# Designing a helical minibinder against RsbW

The site on the serine/threonine-protein kinase RsbW from Pseudonocardiaceae poses a mixed chemical problem. A helix rich in acidic side chains lies beside a hydrophobic patch of phenylalanine, valine and leucine. A binder has to cover the nonpolar surface while leaving the neighbouring carboxylates access to polar partners or water.

Target sequence: MSEQRQHVEIDSRDDIELRLGADVVHLPIVRSVAANIAMRADFDLDAISDLELAVDEACATLIALAAAESILGCRFTIGSDEIAVTASVRSDHTEAANTSSFGWQVLNTLTDSAVTWSEPDGVGSGQHLVSIGLSKRRPVVAG

Starting binder: MEIKKLEKSLKSFFKKIAKILEPADNFENFNDGDIESFERIIELLFEQLIVRLEELEAAKEEEEEKN

Backbone model:
């Protein structure tokens, strides 16, 4: 009789996570999920467009860094007035994503926060988990 | 009349292109990765515009069926 481990996390029932092969062929799925999440959170059309473009660019950046057969993880955290996205891949590179690129400048333009980091991916692999974090706040029309 | 909605959609599209290009310092310094990002972003903007235009056409057809 195997022991079952009950997953008791912080209360993040609104979180949605995609795990896909690190391949650009899958990006339309990621975009569709991002758009749906933003739409359900009552973001306007411009903000939904911004998030779709930003998530697509972030994931494409990570895919270009991905080690062979890596998995792209993309997690959406839905807050009361913002959506946070954390995307990651395993990479043979040790550094985070290049923040001097045009693509990175686009991320900063379309989101309220864009950050990247790298951390060792377990024992003995020589690989790192490279991540990009984005956040987009629900725009306000007037105060 | 749907002309106002079409105009708004086109203006929004071009505004977004301008917004994205504003931070670019110099196109002459684009490497291959920058070119790929630019092409992907522009393509997605066109796809978003096409979807929006299809939504406007569908709304027009639904209104005509009620008459």
């Amino acid at each position: 009789m195997s022991e079952q481990r009950q997953h008791v996390e912080i209360d993040s029932r609104d979180d949605i996570e995609l795990r896909l092969g690190a391949d650009v062929v899958h990006l339309p799925i990621v975009r569709s999920v991002a758009a749906n999440i933003a739409m359900r959170a009552d973001f306007d059309l411009d903000a939904i467009s911004d998030l779709e473009l930003a998530v697509d660019e972030a994931c494409a950046t990570l895919i270009a860094l991905a080690a062979a057969e890596s998995i792209l993880g993309c997690r959406f955290t839905i807050g009361s007035d913002e959506i946070a996205v954390t995307a990651s891949v395993r990479s043979d590179h040790t550094e985070a994503a290049n923040t001097s690129s045009f693509g990175w400048q686009v991320l900063n333009t379309l989101t309220d926060s864009a950050v990247t980091w790298s951390e060792p991916d377990g024992v003995g692999s020589g690989q790192h988990l490279v991540s990009i974090g984005l956040s987009k706040r629900r725009p306000v029309v007037a105060g | 009349m749907e002309i106002k909605k079409l105009e708004k959609s086109l203006k929004s599209f071009f505004k977004k292109i301008a917004k994205i290009l504003e931070p670019a310092d110099n196109f002459e310094n684009f490497n291959d990765g920058d070119i790929e990002s630019f092409e992907r972003i522009i393509e997605l903007l066109f796809e978003q515009l096409i979807v929006r235009l299809e939504e406007l056409e569908a709304a027009k057809e639904e209104e005509e069926e009620k008459n």

The binder presents two helices joined by a loop. Each mutant is built from and compared with the baseline, the best design up to that point, and its changes carry forward only if it becomes the new baseline. All structures and outcomes here come from computation, with no affinity measured.

## p.Ile20Tyr

Binder Ile20, in the first helix, rests against target Phe102. With tyrosine here, the mutant underperforms in silico by a wide margin. Tyr20 hydrogen-bonds to target Asp50 and contacts Leu53, Thr109 and Leu110 instead. The larger, partly polar side chain may fit poorly between the helices, although the new contacts alone do not explain such a loss.

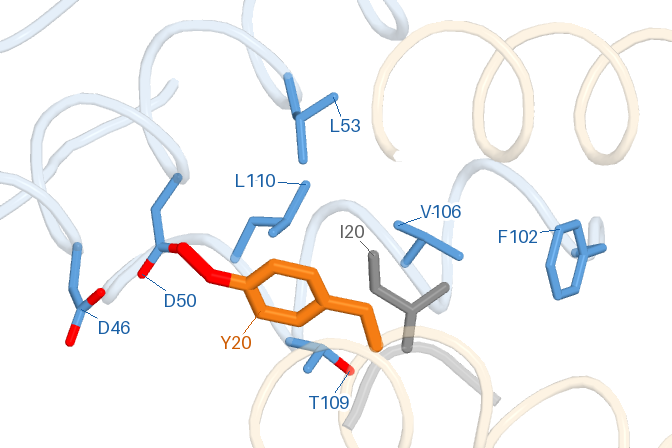
The p.Ile20Tyr change near target Asp50, Leu53 and Phe102, with the old side chain gray, the new one orange and target residues blue. Dashes in these pictures mark polar contacts in a single prediction; only those that persist from model to model count as bonds in the text.

## p.Ile20Ser and p.Arg40Lys

Binder Ile20 contacts target Phe102, while Arg40, in the second helix, forms a salt bridge with target Asp56 and lies against Ala60. The double mutant comes out far behind in the prediction. It has no reliably placed complex to inspect. Losing hydrophobic bulk or the guanidinium group could be responsible, and the effects cannot be separated.

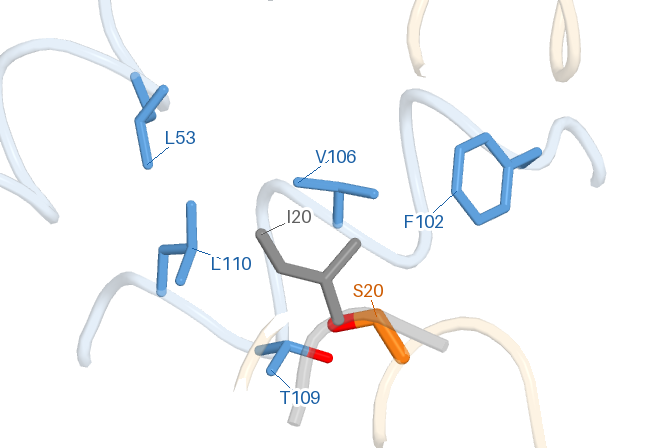
The p.Ile20Ser change, overlaid on the baseline's pose, near target Leu53, Phe102 and Val106.

## p.Lys19Ser and p.Gln48Glu

Binder Lys19 pairs with target Asp50 and leans on Thr109; binder Gln48 lies against target Ser49 and hydrogen-bonds to it. The modelled interaction gets weaker. Glu48 keeps the hydrogen bond, but Ser19 only grazes Thr109 and has no salt bridge. Both changes make the binder more negative opposite an acidic surface, so either could contribute.

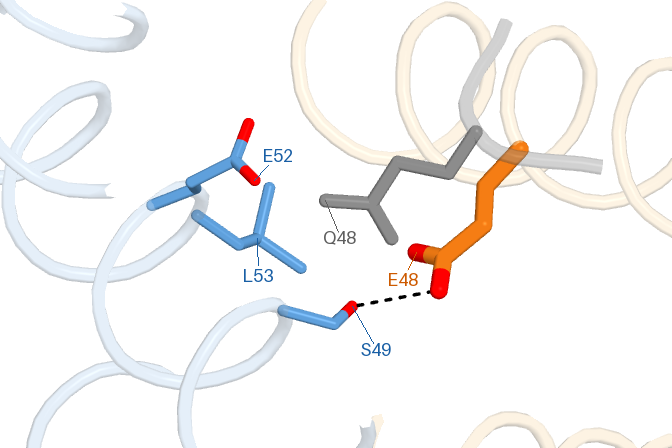
The p.Gln48Glu change beside target Ser49, Glu52 and Leu53.

## p.Lys16Ile

Binder Lys16 forms salt bridges with target Asp46 and Asp50, and hydrogen-bonds to Ser49 and the Asp46 backbone. The isoleucine mutant underperforms in silico. Ile16 settles against target Ser49, Leu53 and Leu110, while binder Gln48 loses contact with Ser49. Nonpolar packing apparently cannot replace an amino group in this polar cluster.

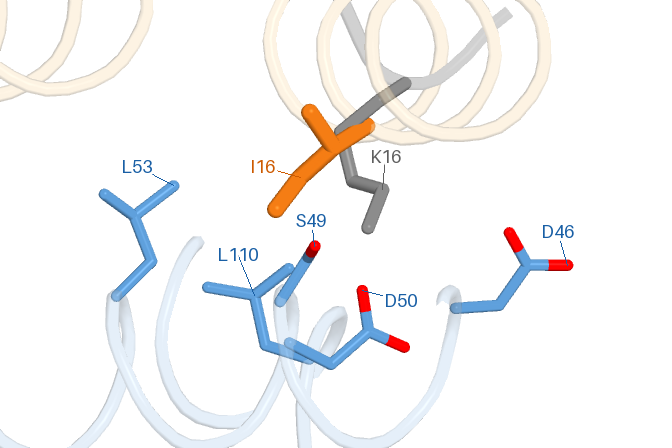
The p.Lys16Ile change among target Asp46, Ser49, Asp50, Leu53 and Leu110.

## p.Asp34Ala

Early in the second helix, binder Asp34 sits against target Phe102 and hydrogen-bonds to its backbone. With alanine, the modelled interaction gets much weaker. Ala34 hardly reaches Phe102, and its methyl group cannot accept a hydrogen bond. The carboxylate probably anchors the binder to an exposed backbone amide at the start of the target helix.

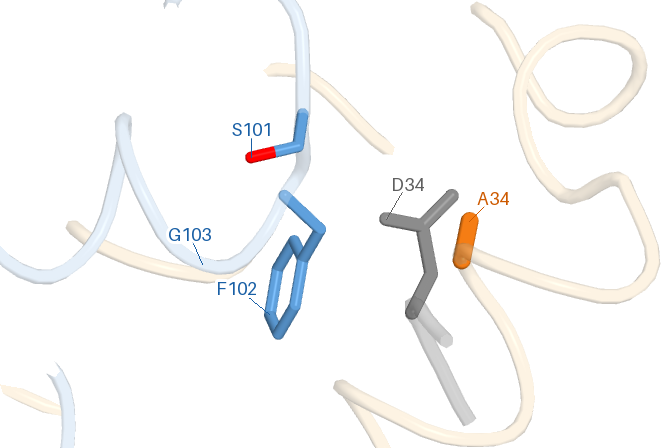
The p.Asp34Ala change beside target Ser101, Phe102 and Gly103.

## p.Lys19Asn

Binder Lys19, which reaches target Asp50 and Thr109, now changes alone. This mutant comes out behind in the prediction. Asn19 only brushes Thr109, and binder Lys16 also loses its links to the side chains of target Asp46 and Ser49. A short, neutral amide seems to lack the reach and charge useful here.

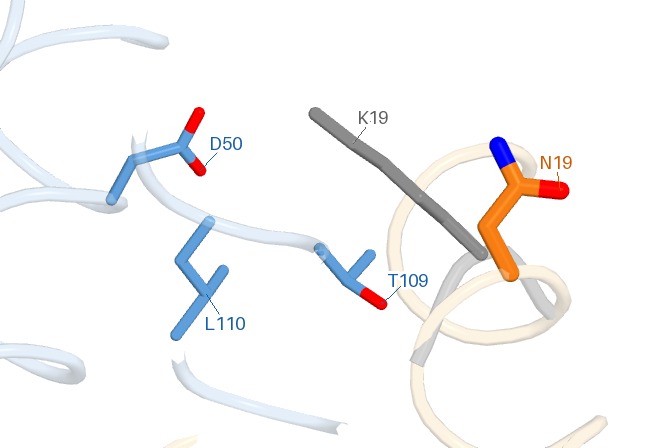
The p.Lys19Asn change near target Asp50, Thr109 and Leu110.

## p.Lys19Asp

This change reverses the charge of binder Lys19, the partner of target Asp50 and Thr109. The mutant underperforms in silico. Asp19 makes only marginal contact with Thr109 and no salt bridge. Since neutral asparagine also falls behind, losing lysine's length and positive charge is a simpler explanation than repulsion.

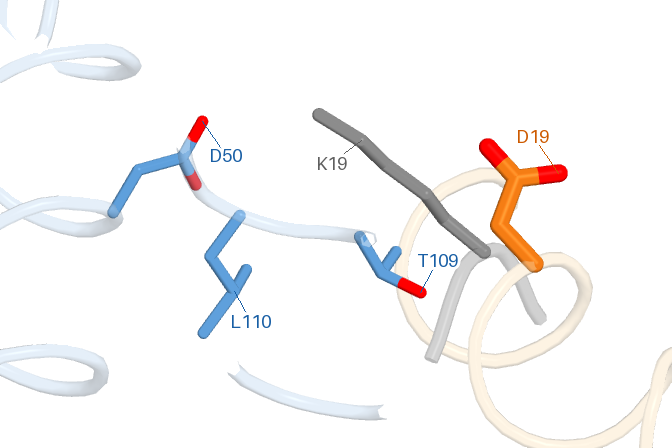
The p.Lys19Asp change near target Asp50, Thr109 and Leu110.

## p.Asp34Ser and p.Glu47Asp

Binder Asp34 bonds to the backbone of target Phe102, whereas binder Glu47 only skims target Arg31. The prediction puts this mutant far behind. Ser34 still lies against Phe102 but makes no backbone hydrogen bond, and Asp47 has no consistent partner. The resemblance to p.Asp34Ala points to the missing bond, though position 47 may contribute.

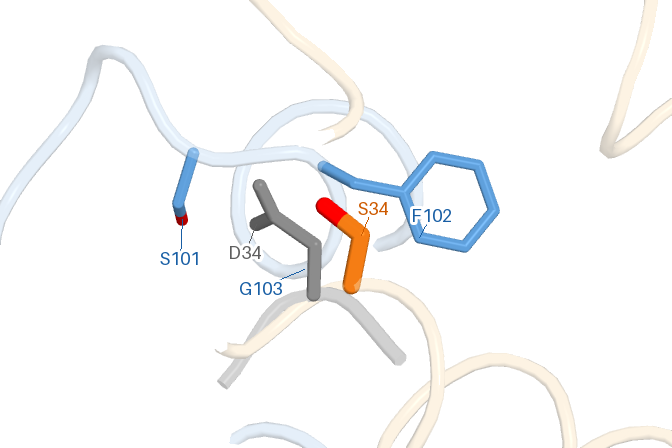
The p.Asp34Ser change beside target Ser101, Phe102 and Gly103.

## p.Phe30His and p.Arg40Trp

Binder Phe30, in the loop, rests on target Phe102, and binder Arg40 engages target Asp56 and Ala60. In silico, the mutant underperforms severely. Its placement is too uncertain for contacts to be read. Histidine is more polar than phenylalanine and tryptophan cannot form a salt bridge, so either change could be at fault.

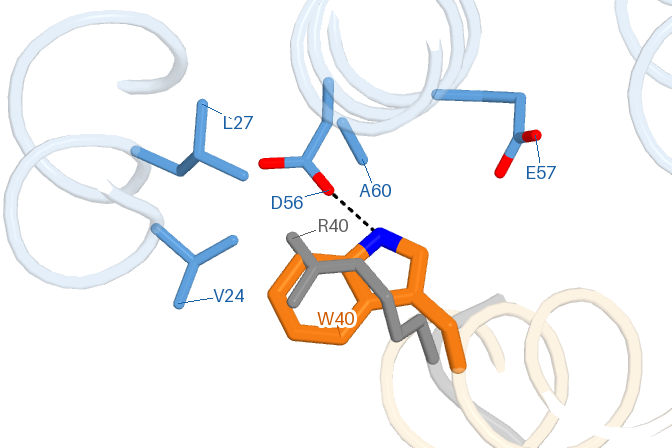
The p.Arg40Trp change near target Asp56, Glu57 and Ala60.

## p.Glu55Leu

Binder Glu55 lies late in the second helix and has no persistent target contact. The leucine mutant outperforms the baseline in silico and replaces it. Leu55 just brushes target Leu45. Elsewhere, binder Ser9 bonds to target Asp46 and binder Pro23 meets target Phe102 and Gln105, while binder Lys16 and Ile20 lose some contacts. Removing negative charge near an acidic site may help, but the slight direct contact explains little.

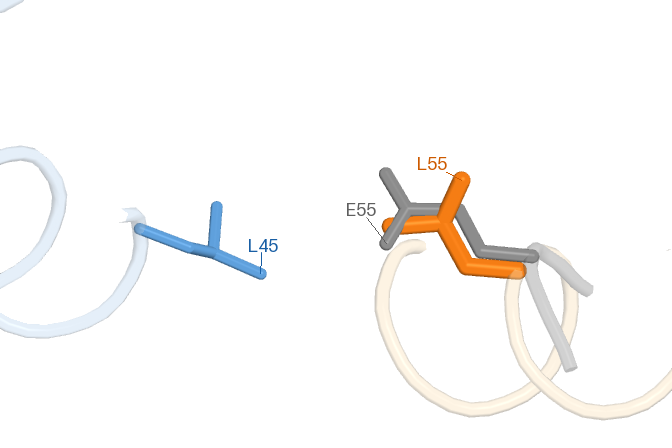
The p.Glu55Leu change near target Leu45, with the earlier binder overlaid on the mutant's pose.

## p.Pro23Leu and p.Arg52Tyr

In the baseline carrying Leu55, binder Pro23 contacts target Phe102 and Gln105. Binder Arg52 lies along target Leu45, forms a salt bridge with Asp46 and hydrogen-bonds to Ser49. The modelled interaction gets stronger, and both changes join the baseline.

Leu23 covers target Val106 and Thr109, while Tyr52 rests on target Leu45 and bonds to its backbone. Binder Ser12 replaces Ser9 as a partner of target Asp46, and binder Lys16 regains target Ser49. Leucine plausibly suits both the helix and the nonpolar patch, and tyrosine combines packing with a hydroxyl donor. Neither change can be credited alone.

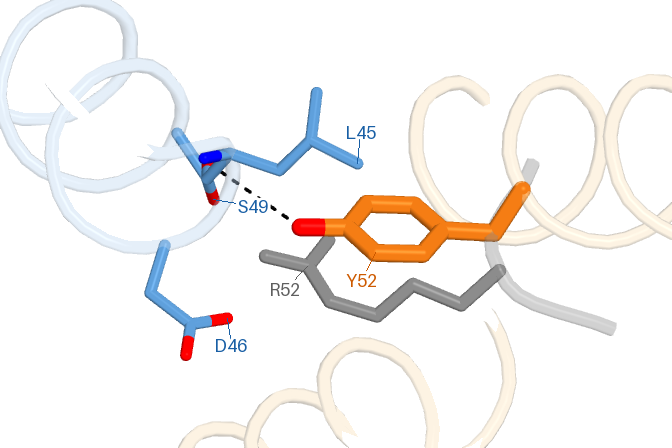
The p.Arg52Tyr change beside target Leu45, Asp46 and Ser49.

## p.Glu64Ala

Binder Glu64, near the C-terminus, makes no lasting contact with the target. The mutant comes out about level in the prediction, so the baseline stays. Ala64 is also away from the interface, suggesting that removing a distant negative charge achieves little.

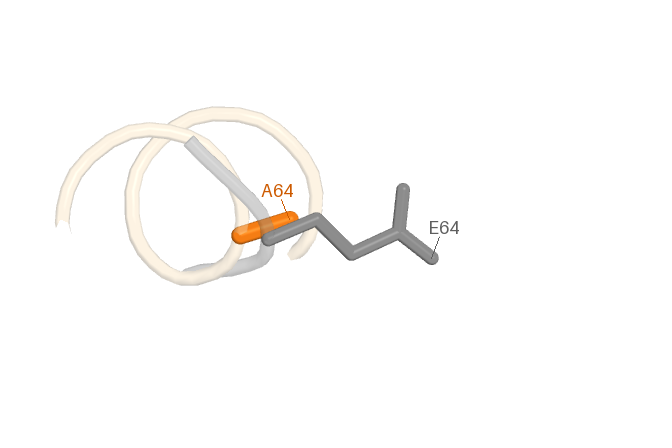
The p.Glu64Ala change, with no target residue close enough to draw.

## p.Lys16Arg

Binder Lys16 now bonds to target Ser49 and the Asp46 backbone, pairs with Asp50 and touches Leu110. With arginine, the modelled interaction gets weaker. Arg16 keeps Asp50 and Leu110 but loses the hydrogen bonds to Ser49 and Asp46; binder Gln48 also stops bonding to target Ser49. Charge alone appears insufficient, perhaps because the broad guanidinium fits less well than a compact amino group.

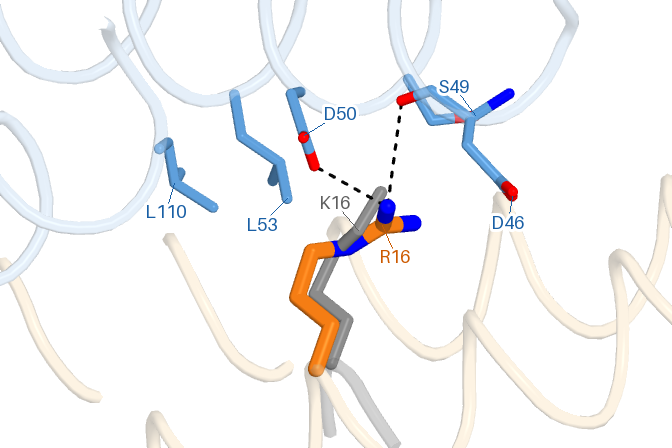
The p.Lys16Arg change among target Asp46, Ser49, Asp50 and Leu110.

## p.Phe27Gln

Binder Phe27, in the loop, lies against target Ser101, Phe102 and Gln105. Glutamine leaves the modelled interaction essentially unchanged and is not kept. Gln27 still contacts Phe102 and adds a hydrogen bond to the target Ser100 backbone, while binder Ile20 and Leu23 pick up nonpolar contacts. These gains may offset the missing ring.

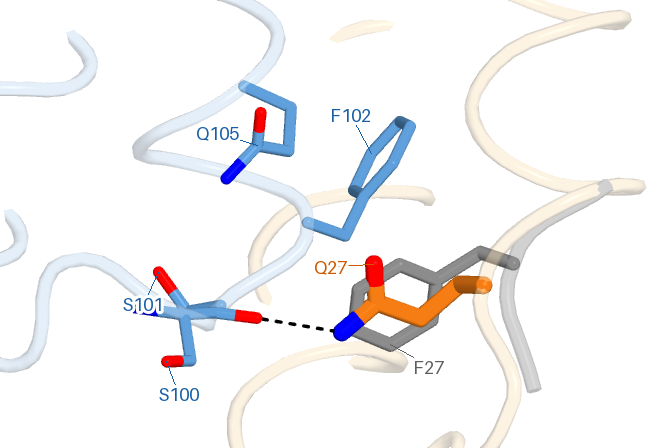
The p.Phe27Gln change beside target Ser100, Ser101, Phe102 and Gln105.

## p.Gly33Gln

Binder Gly33, near the start of the second helix, has no regular target partner. The mutant roughly ties in silico, and glycine remains. Gln33 only grazes target Ala64, so this position seems to have room for a side chain but little to offer it.

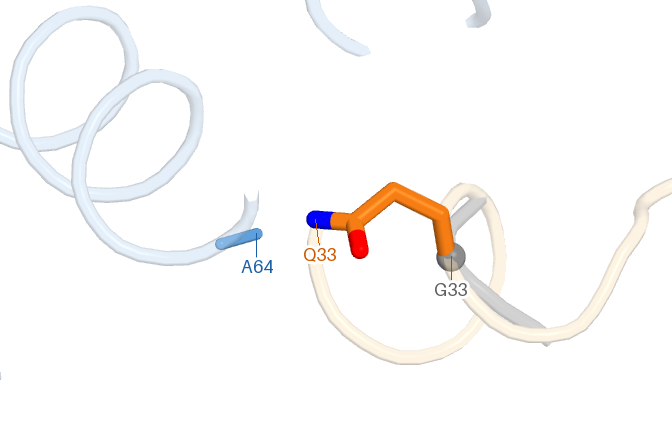
The p.Gly33Gln change near target Ala64.

## p.Phe13Tyr

Binder Phe13, in the first helix, lightly touches target Asp46 and Ser49. The tyrosine mutant comes out behind in the prediction. Tyr13 retains only a faint contact with Ser49. Its hydroxyl might disturb the binder's own packing, but the interface contacts give no clear reason.

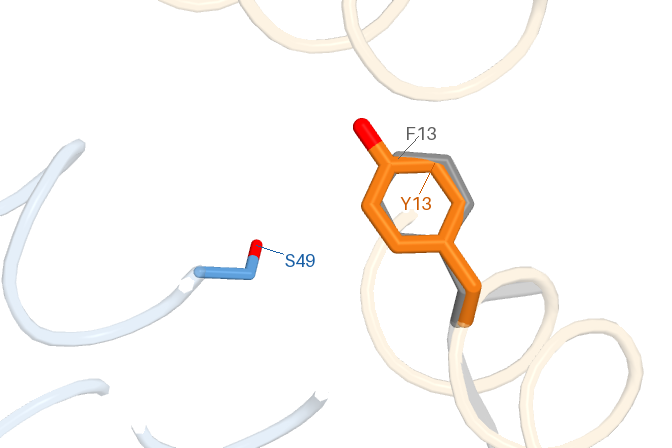
The p.Phe13Tyr change near target Ser49.

## p.Phe30Glu

The ring of binder Phe30 sits against target Phe102. Replacing it with glutamate makes the modelled interaction weaker. Glu30 has no stable target contact. Because this change is made alone, it supports the inference that a nonpolar ring here helps enclose Phe102.

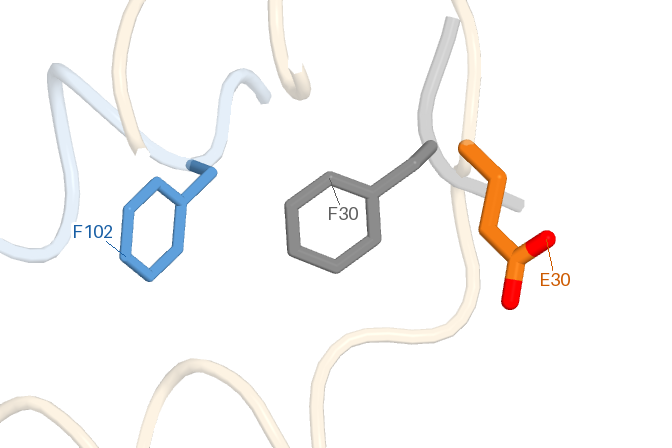
The p.Phe30Glu change near target Phe102.

## p.Lys16Arg and p.Leu53Ile

Binder Lys16 engages target Asp46, Ser49, Asp50 and Leu110, while binder Leu53 has no sustained target contact. The pair underperforms in silico. Ile53 stays off the interface. Arg16 keeps the Asp46 backbone bond this time but again misses Ser49, and binder Gln48 and Tyr52 lose their hydrogen bonds to target Ser49 and Leu45, respectively. Arginine is the likelier cause, since it also falls behind alone.

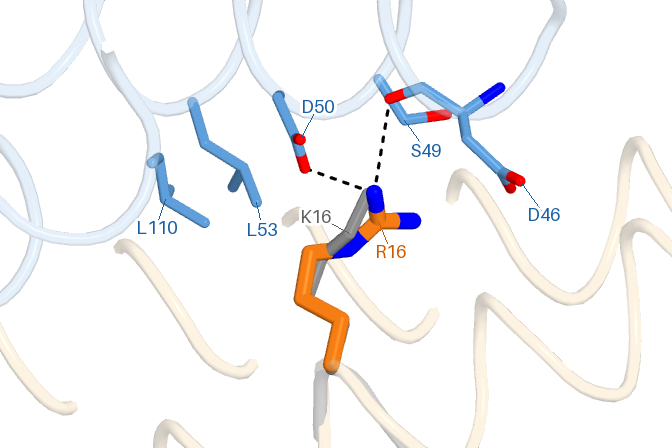
The p.Lys16Arg change in the mutant with p.Leu53Ile, near target Asp46, Ser49 and Asp50.

## p.Ser9His and p.Lys16Arg

Binder Ser9 rests on target Leu45, and binder Lys16 links target Asp46, Ser49 and Asp50. This combination comes out behind in the prediction. His9 keeps Leu45 and adds a hydrogen bond to Asp46, while Arg16 holds Asp50 without bonding to Asp46 or Ser49. The missing bond from position 16 to Ser49 recurs in every Arg16 mutant, which suggests a shared geometric problem. Histidine's own effect remains unknown.

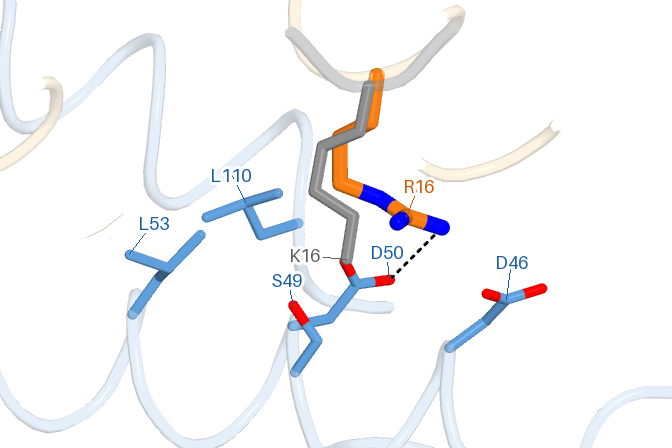
The p.Lys16Arg change in the mutant with p.Ser9His, near target Asp46, Ser49 and Asp50.

## The resulting design

The best design overall carries p.Pro23Leu, p.Arg52Tyr and p.Glu55Leu. It comes out far ahead of the starting binder in the prediction, and its interface is modelled with confidence.

Final binder: MEIKKLEKSLKSFFKKIAKILELADNFENFNDGDIESFERIIELLFEQLIVYLELLEAAKEEEEEKN

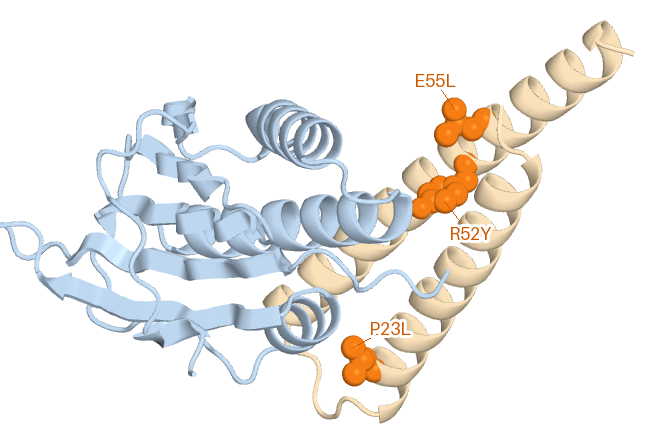
The whole final complex, with the target pale blue, the binder pale orange and side chains that differ from the start as orange spheres.

## What the predictions favor at this site

Around target Phe102, the predictions favor an aspartate at binder position 34 to accept a backbone hydrogen bond, together with nonpolar cover from binder Ala24, Phe30 and Phe38. Binder position 27 tolerates either phenylalanine or glutamine. Beside target Val106 and Thr109, they favor medium-sized aliphatic residues, with Ile20 retained and Leu23 supported only in combination with Tyr52.

Along the target's acidic helix, they favor lysine specifically at binder position 16. Lysine also fares best at position 19, although its main contact in the final model is target Thr109. Binder Arg40 pairs with target Asp56 and Glu57, and both mutants that replace it fall far behind, though each carries another change. Binder Leu44 and Leu45 cover target Leu53, and binder Gln48 bonds to target Ser49. Near target Leu45, the favored binder residues are Tyr52 and an uncharged Leu55.

The changes to avoid, according to the predictions, are removing the carboxylate at binder position 34, putting isoleucine or arginine at 16, shortening 19, introducing tyrosine at 13 or 20, and placing an acid at 30. Additional contacts do not by themselves strengthen the modelled interaction, and the changes tried at the outlying positions 33 and 64 make little difference.